Client: What are the two sequences?

Consultant: The target, a 2Fe-2S iron-sulfur cluster-binding protein from Effusibacillus, is: MKKSKVRIMPHNKSVEVRTGTMFLTAAILARVPLQHRCGGKGSCGTCKARIDSQFPLSSLTRWEERLLSQEEIGDGFRLSCQCRVTGESTLTVPESPLQRIVKQHLKPQ

The starting antibody Fv is: VH: QVQLKESGPGLVAPSQSLSITCTVSGFSLTSYGVHWVRQPPGKGLEWLGVIYRGGNLTYNSALMSRLSINRDNSKSQVFLKLNSLQTDDTAIYYCARGIIRGSAIIAYWGQGTLVTVSA VL: DIQMTQSPASLSASVGETVTITCRASENIDNELAWYQHKQGKSPQLLVYNADELWEGVPSRFSGSGSGTQFSLKINSLQPEDFGSYYCQHSWPRRVTFGGGTKLEIK

A model of the two together, with the target as the first chain:
Amino acid sequence: MKKSKVRIMPHNKSVEVRTGTMFLTAAILARVPLQHRCGGKGSCGTCKARIDSQFPLSSLTRWEERLLSQEEIGDGFRLSCQCRVTGESTLTVPESPLQRIVKQHLKPQ
Amino acid sequence: QVQLKESGPGLVAPSQSLSITCTVSGFSLTSYGVHWVRQPPGKGLEWLGVIYRGGNLTYNSALMSRLSINRDNSKSQVFLKLNSLQTDDTAIYYCARGIIRGSAIIAYWGQGTLVTVSA
Amino acid sequence: DIQMTQSPASLSASVGETVTITCRASENIDNELAWYQHKQGKSPQLLVYNADELWEGVPSRFSGSGSGTQFSLKINSLQPEDFGSYYCQHSWPRRVTFGGGTKLEIK
């Protein structure tokens, strides 16, 4: 089985995984926190992340069609537990609520 | 300046496969999606599918069993493949880009390439 | 999938006349509707997006209106270059559908 490099941002960590590995699994293997409240079943939407792949990604699942907005689909978001690695790619995980609050207080007015 | 150009086979026999290449310039495939649209002679526009910046694909549901879209970001190329051709797949095929990232509001069109499916 | 019903299918008019083409969506699409002009031998051209916003370079005699399920394209004071086909399109990124088209011919 071919392995592919997945770069995980903003943490700037990388992991090599077999092609077909879920992006959620890649994040776990890289020790990058990514919510998956339903345990990777796709029903909760908490594993949402932006994915940028060199190759076409796997088809959207029914869960993704229900849980991702039209804008999110066009802008590259997937449920990381529903999307498989197809080649060299970057997974951008959402910033935590605390990180967002800190950034807001540090921005110039 | 944004440009897209289709290159296709012209004439293809029924039951064979169609392959068209869209070469883009003036923008990066890592930033914008590329749509495919066709028009059969004397008929309306038919959207075929799109590949968005991150690799997300959606297809026209009526054709999805026969369609595939691939790309090579380093060559600025997007590829359309349509299998099991019939004569009613004869059409002008266009590749096109939206006005902004992730958009299906299509403003930048290639010239189109005629593909004729005939024995 | 959302179906887009466009009417009329064909329309004859004289230079200088004002025409209106309509498009109905099978469900609420808010303002996610675009209009295109397509002349034979040329690529389609965007006219209007978000139901009522004119694309760059499009003459002001074109205007769009509507929201929800009912939409119109109006062409005031027709010019010879306006004859051709017109298509509405709902523009949701996941699913894109064109209407059946309206052929506008010189009377």
């Amino acid at each position: 089985m071919k392995k592919s490099k997945v770069r995980i941002m903003p943490h700037n960590k990388s992991v090599e995984v077999r092609t077909g590995t879920m992006f959620l699994t890649a994040a776990i293997l890289a020790r990058v926190p990514l919510q998956h409240r339903c345990g990777g079943k796709g029903s909760c939407g908490t594993c949402k992340a932006r994915i940028d792949s060199q190759f076409p990604l796997s088809s959207l699942t029914r869960w993704e069609e229900r849980l991702l907005s039209q804008e999110e689909i066009g802008d590259g978001f997937r449920l990381s537990c529903q999307c498989r690695v197809t080649g060299e790619s970057t997974l951008t995980v959402p910033e935590s609520p605390l990180q967002r609050i800190v950034k807001q207080h540090l921005k110039p007015q | 300046q944004v440009q897209l150009k289709e290159s296709g086979p012209g004439l293809v026999a029924p039951s064979q496969s169609l392959s068209i290449t869209c070469t883009v310039s003036g923008f990066s495939l890592t930033s914008y999606g590329v749509h495919w649209v066709r028009q059969p002679p004397g008929k309306g526009l038919e959207w075929l599918g799109v590949i968005y910046r991150g690799g997300n694909l959606t297809y026209n549901s009526a054709l999805m069993s026969r369609l595939s879209i691939n790309r090579d970001n380093s060559k600025s190329q997007v590829f359309l493949k349509l299998n099991s051709l019939q004569t009613d797949d004869t059409a002008i095929y266009y590749c096109a880009r939206g006005i902004i990232r992730g958009s299906a509001i299509i403003a930048y069109w290639g010239q189109g390439t005629l593909v004729t499916v005939s024995a | 999938d959302i179906q887009m019903t466009q009417s009329p299918a064909s329309l004859s008019a004289s230079v200088g006349e004002t025409v209106t083409i309509t498009c109905r969506a099978s469900e609420n699409i808010d303002n996610e509707l675009a209009w295109y002009q397509h002349k034979q031998g040329k690529s389609p051209q965007l006219l209007v997006y978000n139901a009522d916003e004119l694309w760059e370079g499009v003459p002001s005699r074109f205007s769009g209106s509507g929201s929800g399920t009912q939409f119109s394209l109006k062409i005031n004071s027709l010019q010879p270059e306006d004859f051709g086909s017109y298509y509405c399109q709902h523009s949701w990124p996941r699913r894109v559908t064109f209407g059946g088209g309206t052929k506008l011919e010189i009377k």

Client: Where does the antibody sit?

Consultant: Heavy and light chain residues carry H: and L:, target residues have no prefix, and numbering is sequential along each chain. The site runs from the loop around P56, through helical residues such as E65, Q70 and I73, to a strand bearing F77 and R78. CDR-H2 makes most of the starting contacts, while CDR-L3 rests against E65, Q70 and I73.

All structures and binding effects here are computed, and none is measured in a laboratory. Each trial is compared with the parent, the best design so far.

Client: What does H:G54S do in the first trial?

Consultant: Computed binding goes down sharply. This CDR-H2 glycine makes a backbone-to-backbone hydrogen bond with S53, and the serine variant has no reliable pose. A side chain may fit poorly in this parent's arrangement, so glycine stays.

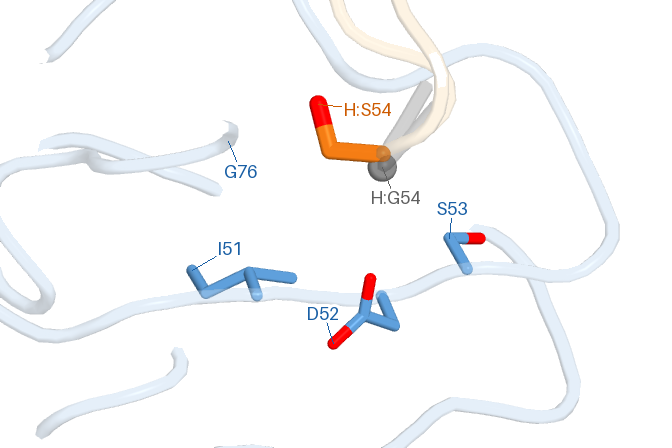
H:G54S is overlaid on the parent's pose near I51, D52 and S53, with the old residue gray, the new one orange and target residues blue. Here and below, any dashes link polar atoms that lie close in one sampled model; some don't hold up in repeat predictions, and the text doesn't count them.

Client: What about H:T58I with H:G98A?

Consultant: Predicted affinity increases, and this becomes the parent. In CDR-H2, the threonine grazes L60, whereas the isoleucine grazes I73. Position H:98 in CDR-H3 has no consistent target contact either way. A nonpolar side chain plausibly suits those greasy neighbours, but such faint contacts explain little, and neither substitution is tested alone.

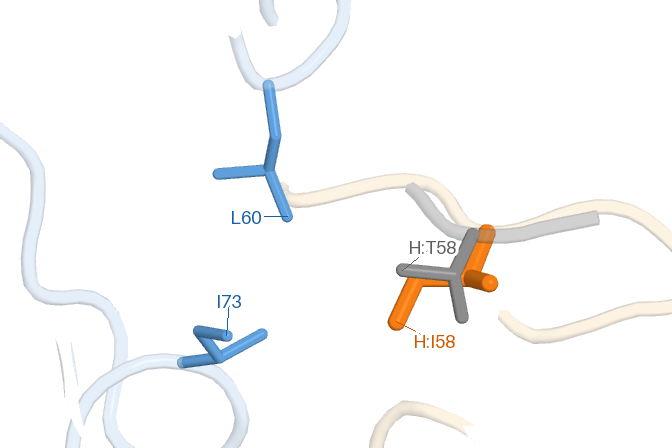
H:T58I is shown with L60 and I73.

Client: And H:G102R, L:R94K and L:V96W together?

Consultant: Computed binding goes up, and all three carry forward. In CDR-H3, H:G102 only brushes G74 and D75, while the arginine forms a salt bridge with D75. In CDR-L3, L:R94 lies against E65, Q70 and I73, with a backbone hydrogen bond to Q70. The lysine still contacts E65 and I73, and hydrogen-bonds to the backbones of E65 and L68. Position L:96 makes no lasting contact before or after.

Elsewhere, H:Y52 gains contact with I73, and H:R53 gains a salt bridge with D75. Positive charge probably suits this acidic surface, though the credit belongs to the group.

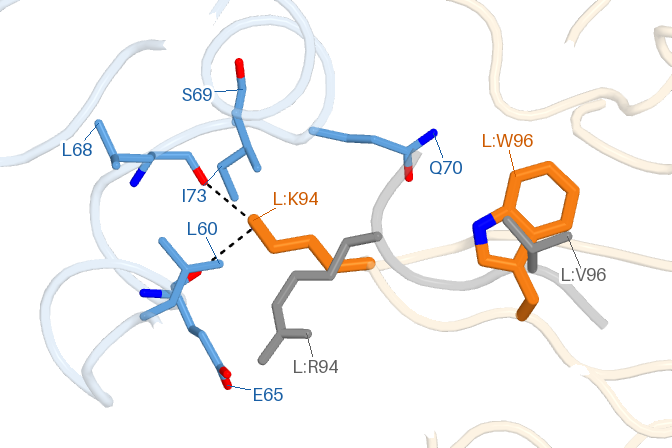
L:R94K and L:V96W are shown with E65, L68, Q70 and I73.

Client: How does H:L57M fare?

Consultant: Predicted affinity decreases steeply, so leucine stays. It rests against P56, whereas methionine only skims the target's L57 and L60. The branched leucine may fit the proline ring better than a flexible, unbranched chain does.

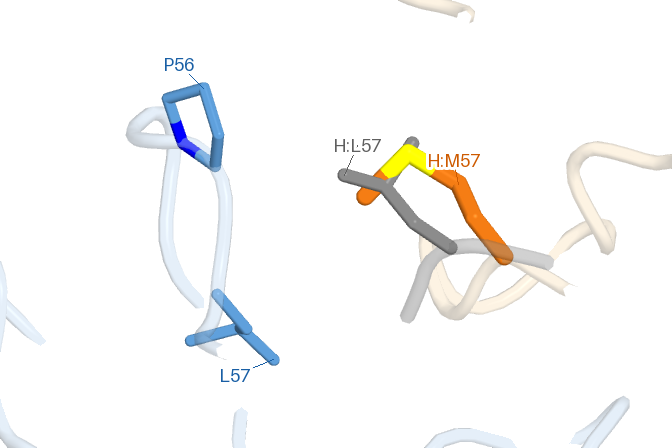
H:L57M is shown with P56 and L57.

Client: What happens with H:G55K, H:L57K and L:K94M?

Consultant: Computed binding goes down a long way, and the parent stands. No dependable pose emerges. In the parent, H:G55 bonds backbone to backbone with L57, H:L57 covers P56, and L:K94 bonds to the backbones of E65 and L68. Methionine cannot donate those side-chain hydrogen bonds, and the new lysines put charge by a nonpolar patch. Any of these could be responsible.

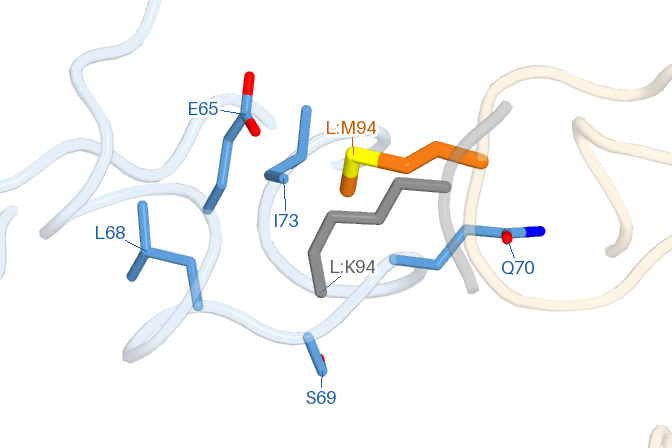
L:K94M is overlaid on the parent's pose near E65, L68 and I73.

Client: And H:L57M paired with L:R95H?

Consultant: There is a large decrease in predicted affinity, and neither is kept. The pose shifts, with methionine contacting Q54 and P56 and making a backbone hydrogen bond with L57. L:R95 in CDR-L3 has a salt bridge with E65, but histidine, mostly uncharged, has no stable contact. Losing that bridge may hurt, though H:L57M is already costly alone.

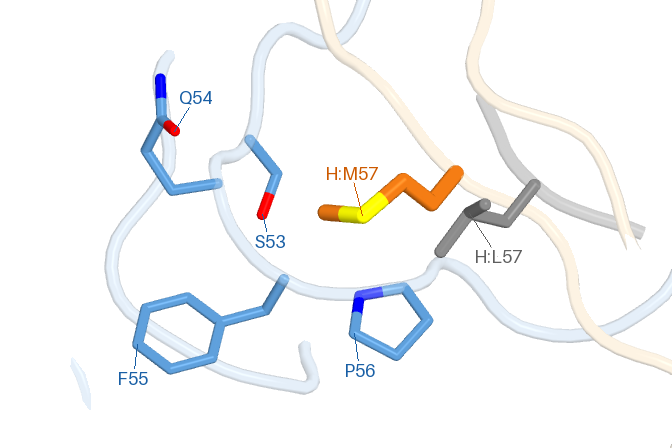
H:L57M is shown near Q54 and P56, with the old binder overlaid on the new pose.

Client: What do H:R53G and H:G55S give?

Consultant: Computed binding goes down heavily, so the parent is unchanged. The variant's placement is uncertain. H:R53 sits near the like-charged R50, but it also forms a salt bridge with D75 and a hydrogen bond to its backbone, which a glycine cannot supply in its place. Serine may disturb the backbone pairing of H:G55 with L57, but the two effects cannot be separated.

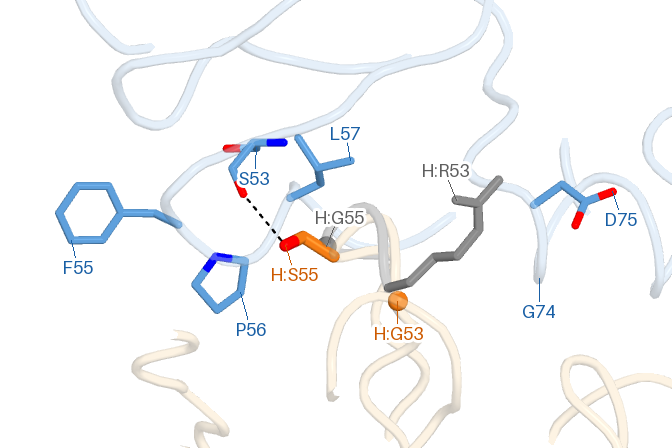
H:R53G and H:G55S are shown with P56, L57, G74 and D75.

Client: What about H:A104I in CDR-H3?

Consultant: Predicted affinity decreases greatly, and alanine stays. It only brushes Q70, and the isoleucine variant has no credible pose. That light contact does not explain the loss, although a larger, branched side chain might crowd the loop.

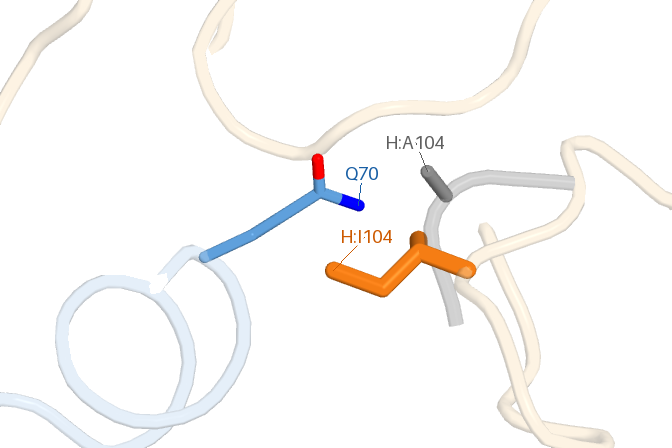
H:A104I is overlaid on the parent's pose beside Q70.

Client: How do H:N56D, H:L57F and H:A104P do?

Consultant: Down goes computed binding, by a wide margin, and all three are dropped. The pose cannot be trusted. In the parent, H:N56 lies against I73 and R78, hydrogen-bonding to R78 and to the backbones of I73 and F77. Aspartate lacks its hydrogen-bond donor. Phenylalanine also adds bulk by P56, and proline constrains the loop near Q70, so the cause is unresolved.

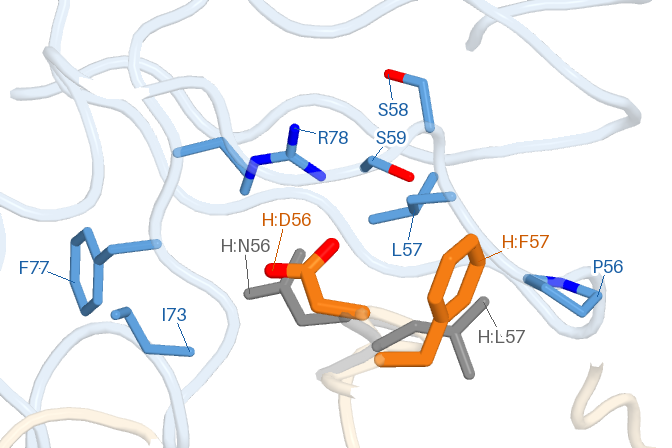
H:N56D and H:L57F are overlaid on the parent's pose near P56, I73, F77 and R78.

Client: And H:N56Q alone?

Consultant: Predicted affinity decreases markedly, so asparagine remains. Glutamine trades the backbone bonds with I73 and F77 for bonds with I51 and G76, and lies against L57, G76 and R78. H:R53 also loses its salt bridge with D75. The amide is the same but reaches one carbon farther, which suggests that length matters here.

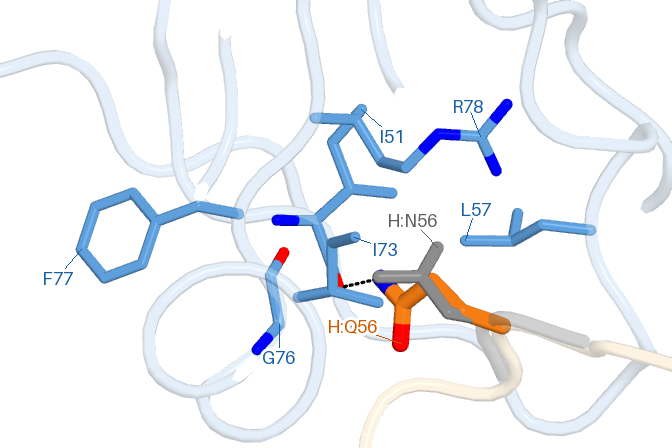
H:N56Q is shown with I51, I73, G76, F77 and R78.

Client: What comes of H:Y52N with L:P93Y?

Consultant: Computed binding goes down substantially, leaving the parent in place. The variant finds no convincing pose. H:Y52 in CDR-H2 lays its ring over I73 and G74, a surface that the small, polar asparagine probably covers less well. L:P93 hardly reaches Q70, but replacing it could reshape CDR-L3, so either may contribute.

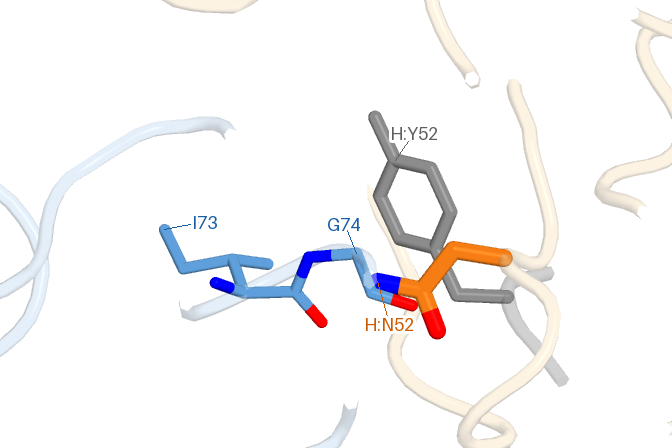
H:Y52N is overlaid on the parent's pose beside I73 and G74.

Client: And H:R53K with H:N56H?

Consultant: Predicted affinity decreases sharply, and neither is retained. No reliable pose is available. Lysine keeps the charge but lacks the broad hydrogen-bonding group that arginine offers D75. Histidine puts a ring where asparagine meets the backbones of I73 and F77. Either change could spoil the fit.

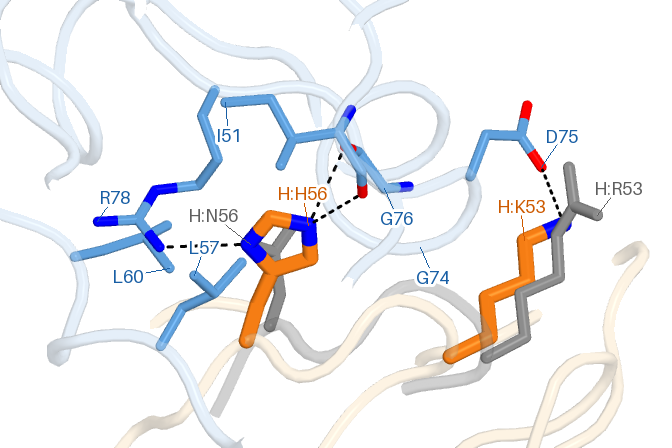
H:R53K and H:N56H are shown with G74, D75, G76 and R78.

Client: What do H:L57F and H:I58F do?

Consultant: Computed binding goes down a great deal, so the parent holds. H:F57 contacts P56 as leucine does, and H:F58 keeps isoleucine's current contact with L60 while adding I73. The contacts do not account for the loss, although adjacent aromatic rings may be too bulky.

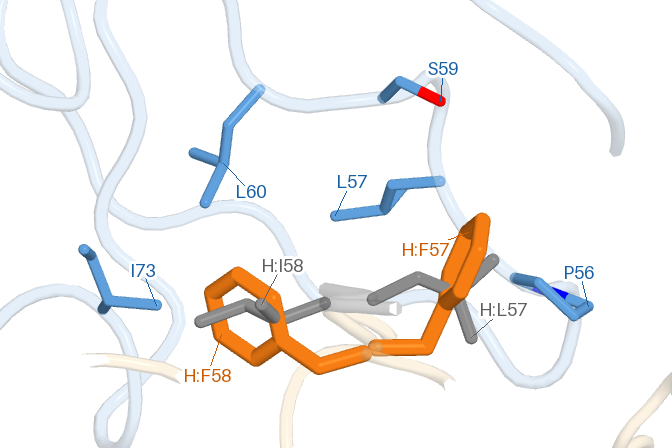
H:L57F and H:I58F are shown with P56, L60 and I73.

Client: How about H:R53G, L:S91G and L:R95S?

Consultant: Predicted affinity decreases, and the set is discarded. H:G53 merely grazes S53, giving up arginine's bonds to D75. In CDR-L3, L:G91 loses a faint contact with Q70, and L:S95 loses the salt bridge with E65. H:R101 gains a bridge with D52, but also approaches the positive R50. The lost charge pairs are a plausible cause.

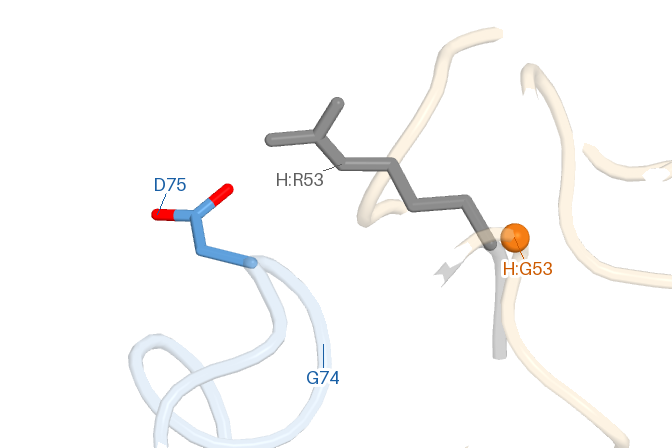
H:R53G is shown with G74 and D75.

Client: What does H:G54S do on the current parent?

Consultant: Computed binding goes up, making this the new parent. The pose shifts, and in place of glycine's backbone bond with S53, serine hydrogen-bonds to the backbone of I73 and rests against G74. H:Y52 gains packing and a hydrogen bond with Q70, and H:R53 gains a salt bridge with E71. Contacts of H:I51 with P56 and H:G55 with L57 disappear, as does the packing of H:N56 against R78.

The same substitution is heavily penalized in the starting design. The changes adopted since then presumably make this new arrangement accessible.

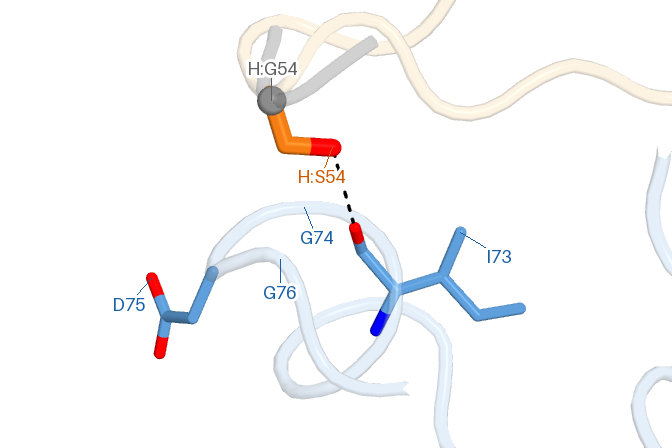
H:G54S is shown near I73, G74 and D75, with the old binder overlaid on the new pose.

Client: And H:N56F?

Consultant: Predicted affinity decreases severely, so asparagine stays. It now nestles against L60 and I73, still bonding to the backbones of I73 and F77. The phenylalanine variant has no trustworthy pose. Despite the nonpolar neighbours, a large ring that cannot make those bonds seems a poor replacement.

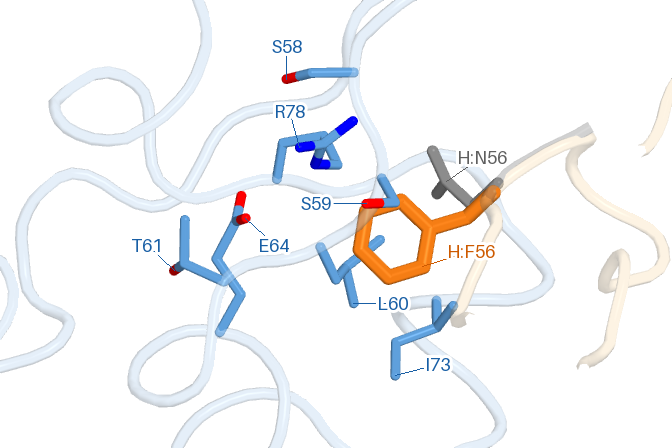
H:N56F is overlaid on the parent's pose near L60, I73 and R78.

Client: Which design is best overall?

Consultant: The one carrying H:G54S, H:T58I, H:G98A, H:G102R, L:R94K and L:V96W. Its predicted affinity is far above the starting design's, and its interface is modelled with confidence.

Its sequence is: VH: QVQLKESGPGLVAPSQSLSITCTVSGFSLTSYGVHWVRQPPGKGLEWLGVIYRSGNLIYNSALMSRLSINRDNSKSQVFLKLNSLQTDDTAIYYCARAIIRRSAIIAYWGQGTLVTVSA VL: DIQMTQSPASLSASVGETVTITCRASENIDNELAWYQHKQGKSPQLLVYNADELWEGVPSRFSGSGSGTQFSLKINSLQPEDFGSYYCQHSWPKRWTFGGGTKLEIK

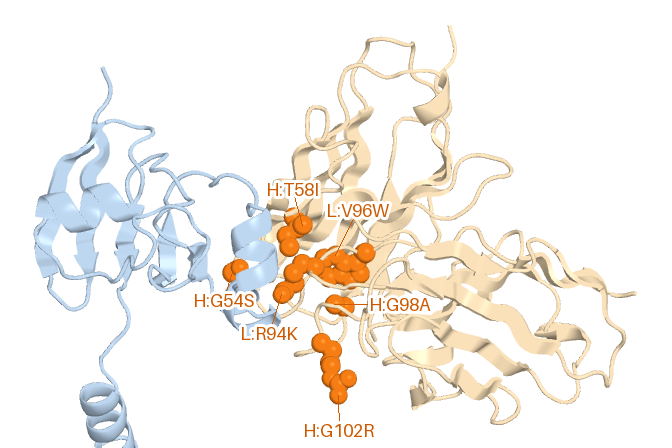
The whole final complex shows the target in pale blue, the binder in pale orange and side chains that differ from the start as orange spheres.

Client: So what does this target want from a binder?

Consultant: The predictions favor a closely fitted CDR-H2. That means an aromatic H:Y52 over Q70, I73 and G74, and a short amide, H:N56, bonding to the backbones of I73 and F77. Branched aliphatic side chains suit H:57 and H:58, which end up by S59, L60 and E65. Serine at H:54 is favored only with the other adopted substitutions in place.

They also favor positive side chains facing the acidic residues: H:R53 by E71 and D75, H:R101 by E71, and L:K94 and L:R95 by E65. L:D1 supplies the opposite charge for R62. H:A98, H:R102 and L:W96 come from successful groups but are not among the main final contacts, so their individual value is uncertain.

The predictions argue against lengthening or enlarging H:N56, methionine at H:57 and isoleucine at H:104. Paired aromatics at H:57 and H:58 also fare poorly, as do the combinations that replace H:Y52, H:R53, H:G55 or L:R95, although none of those changes is tested alone.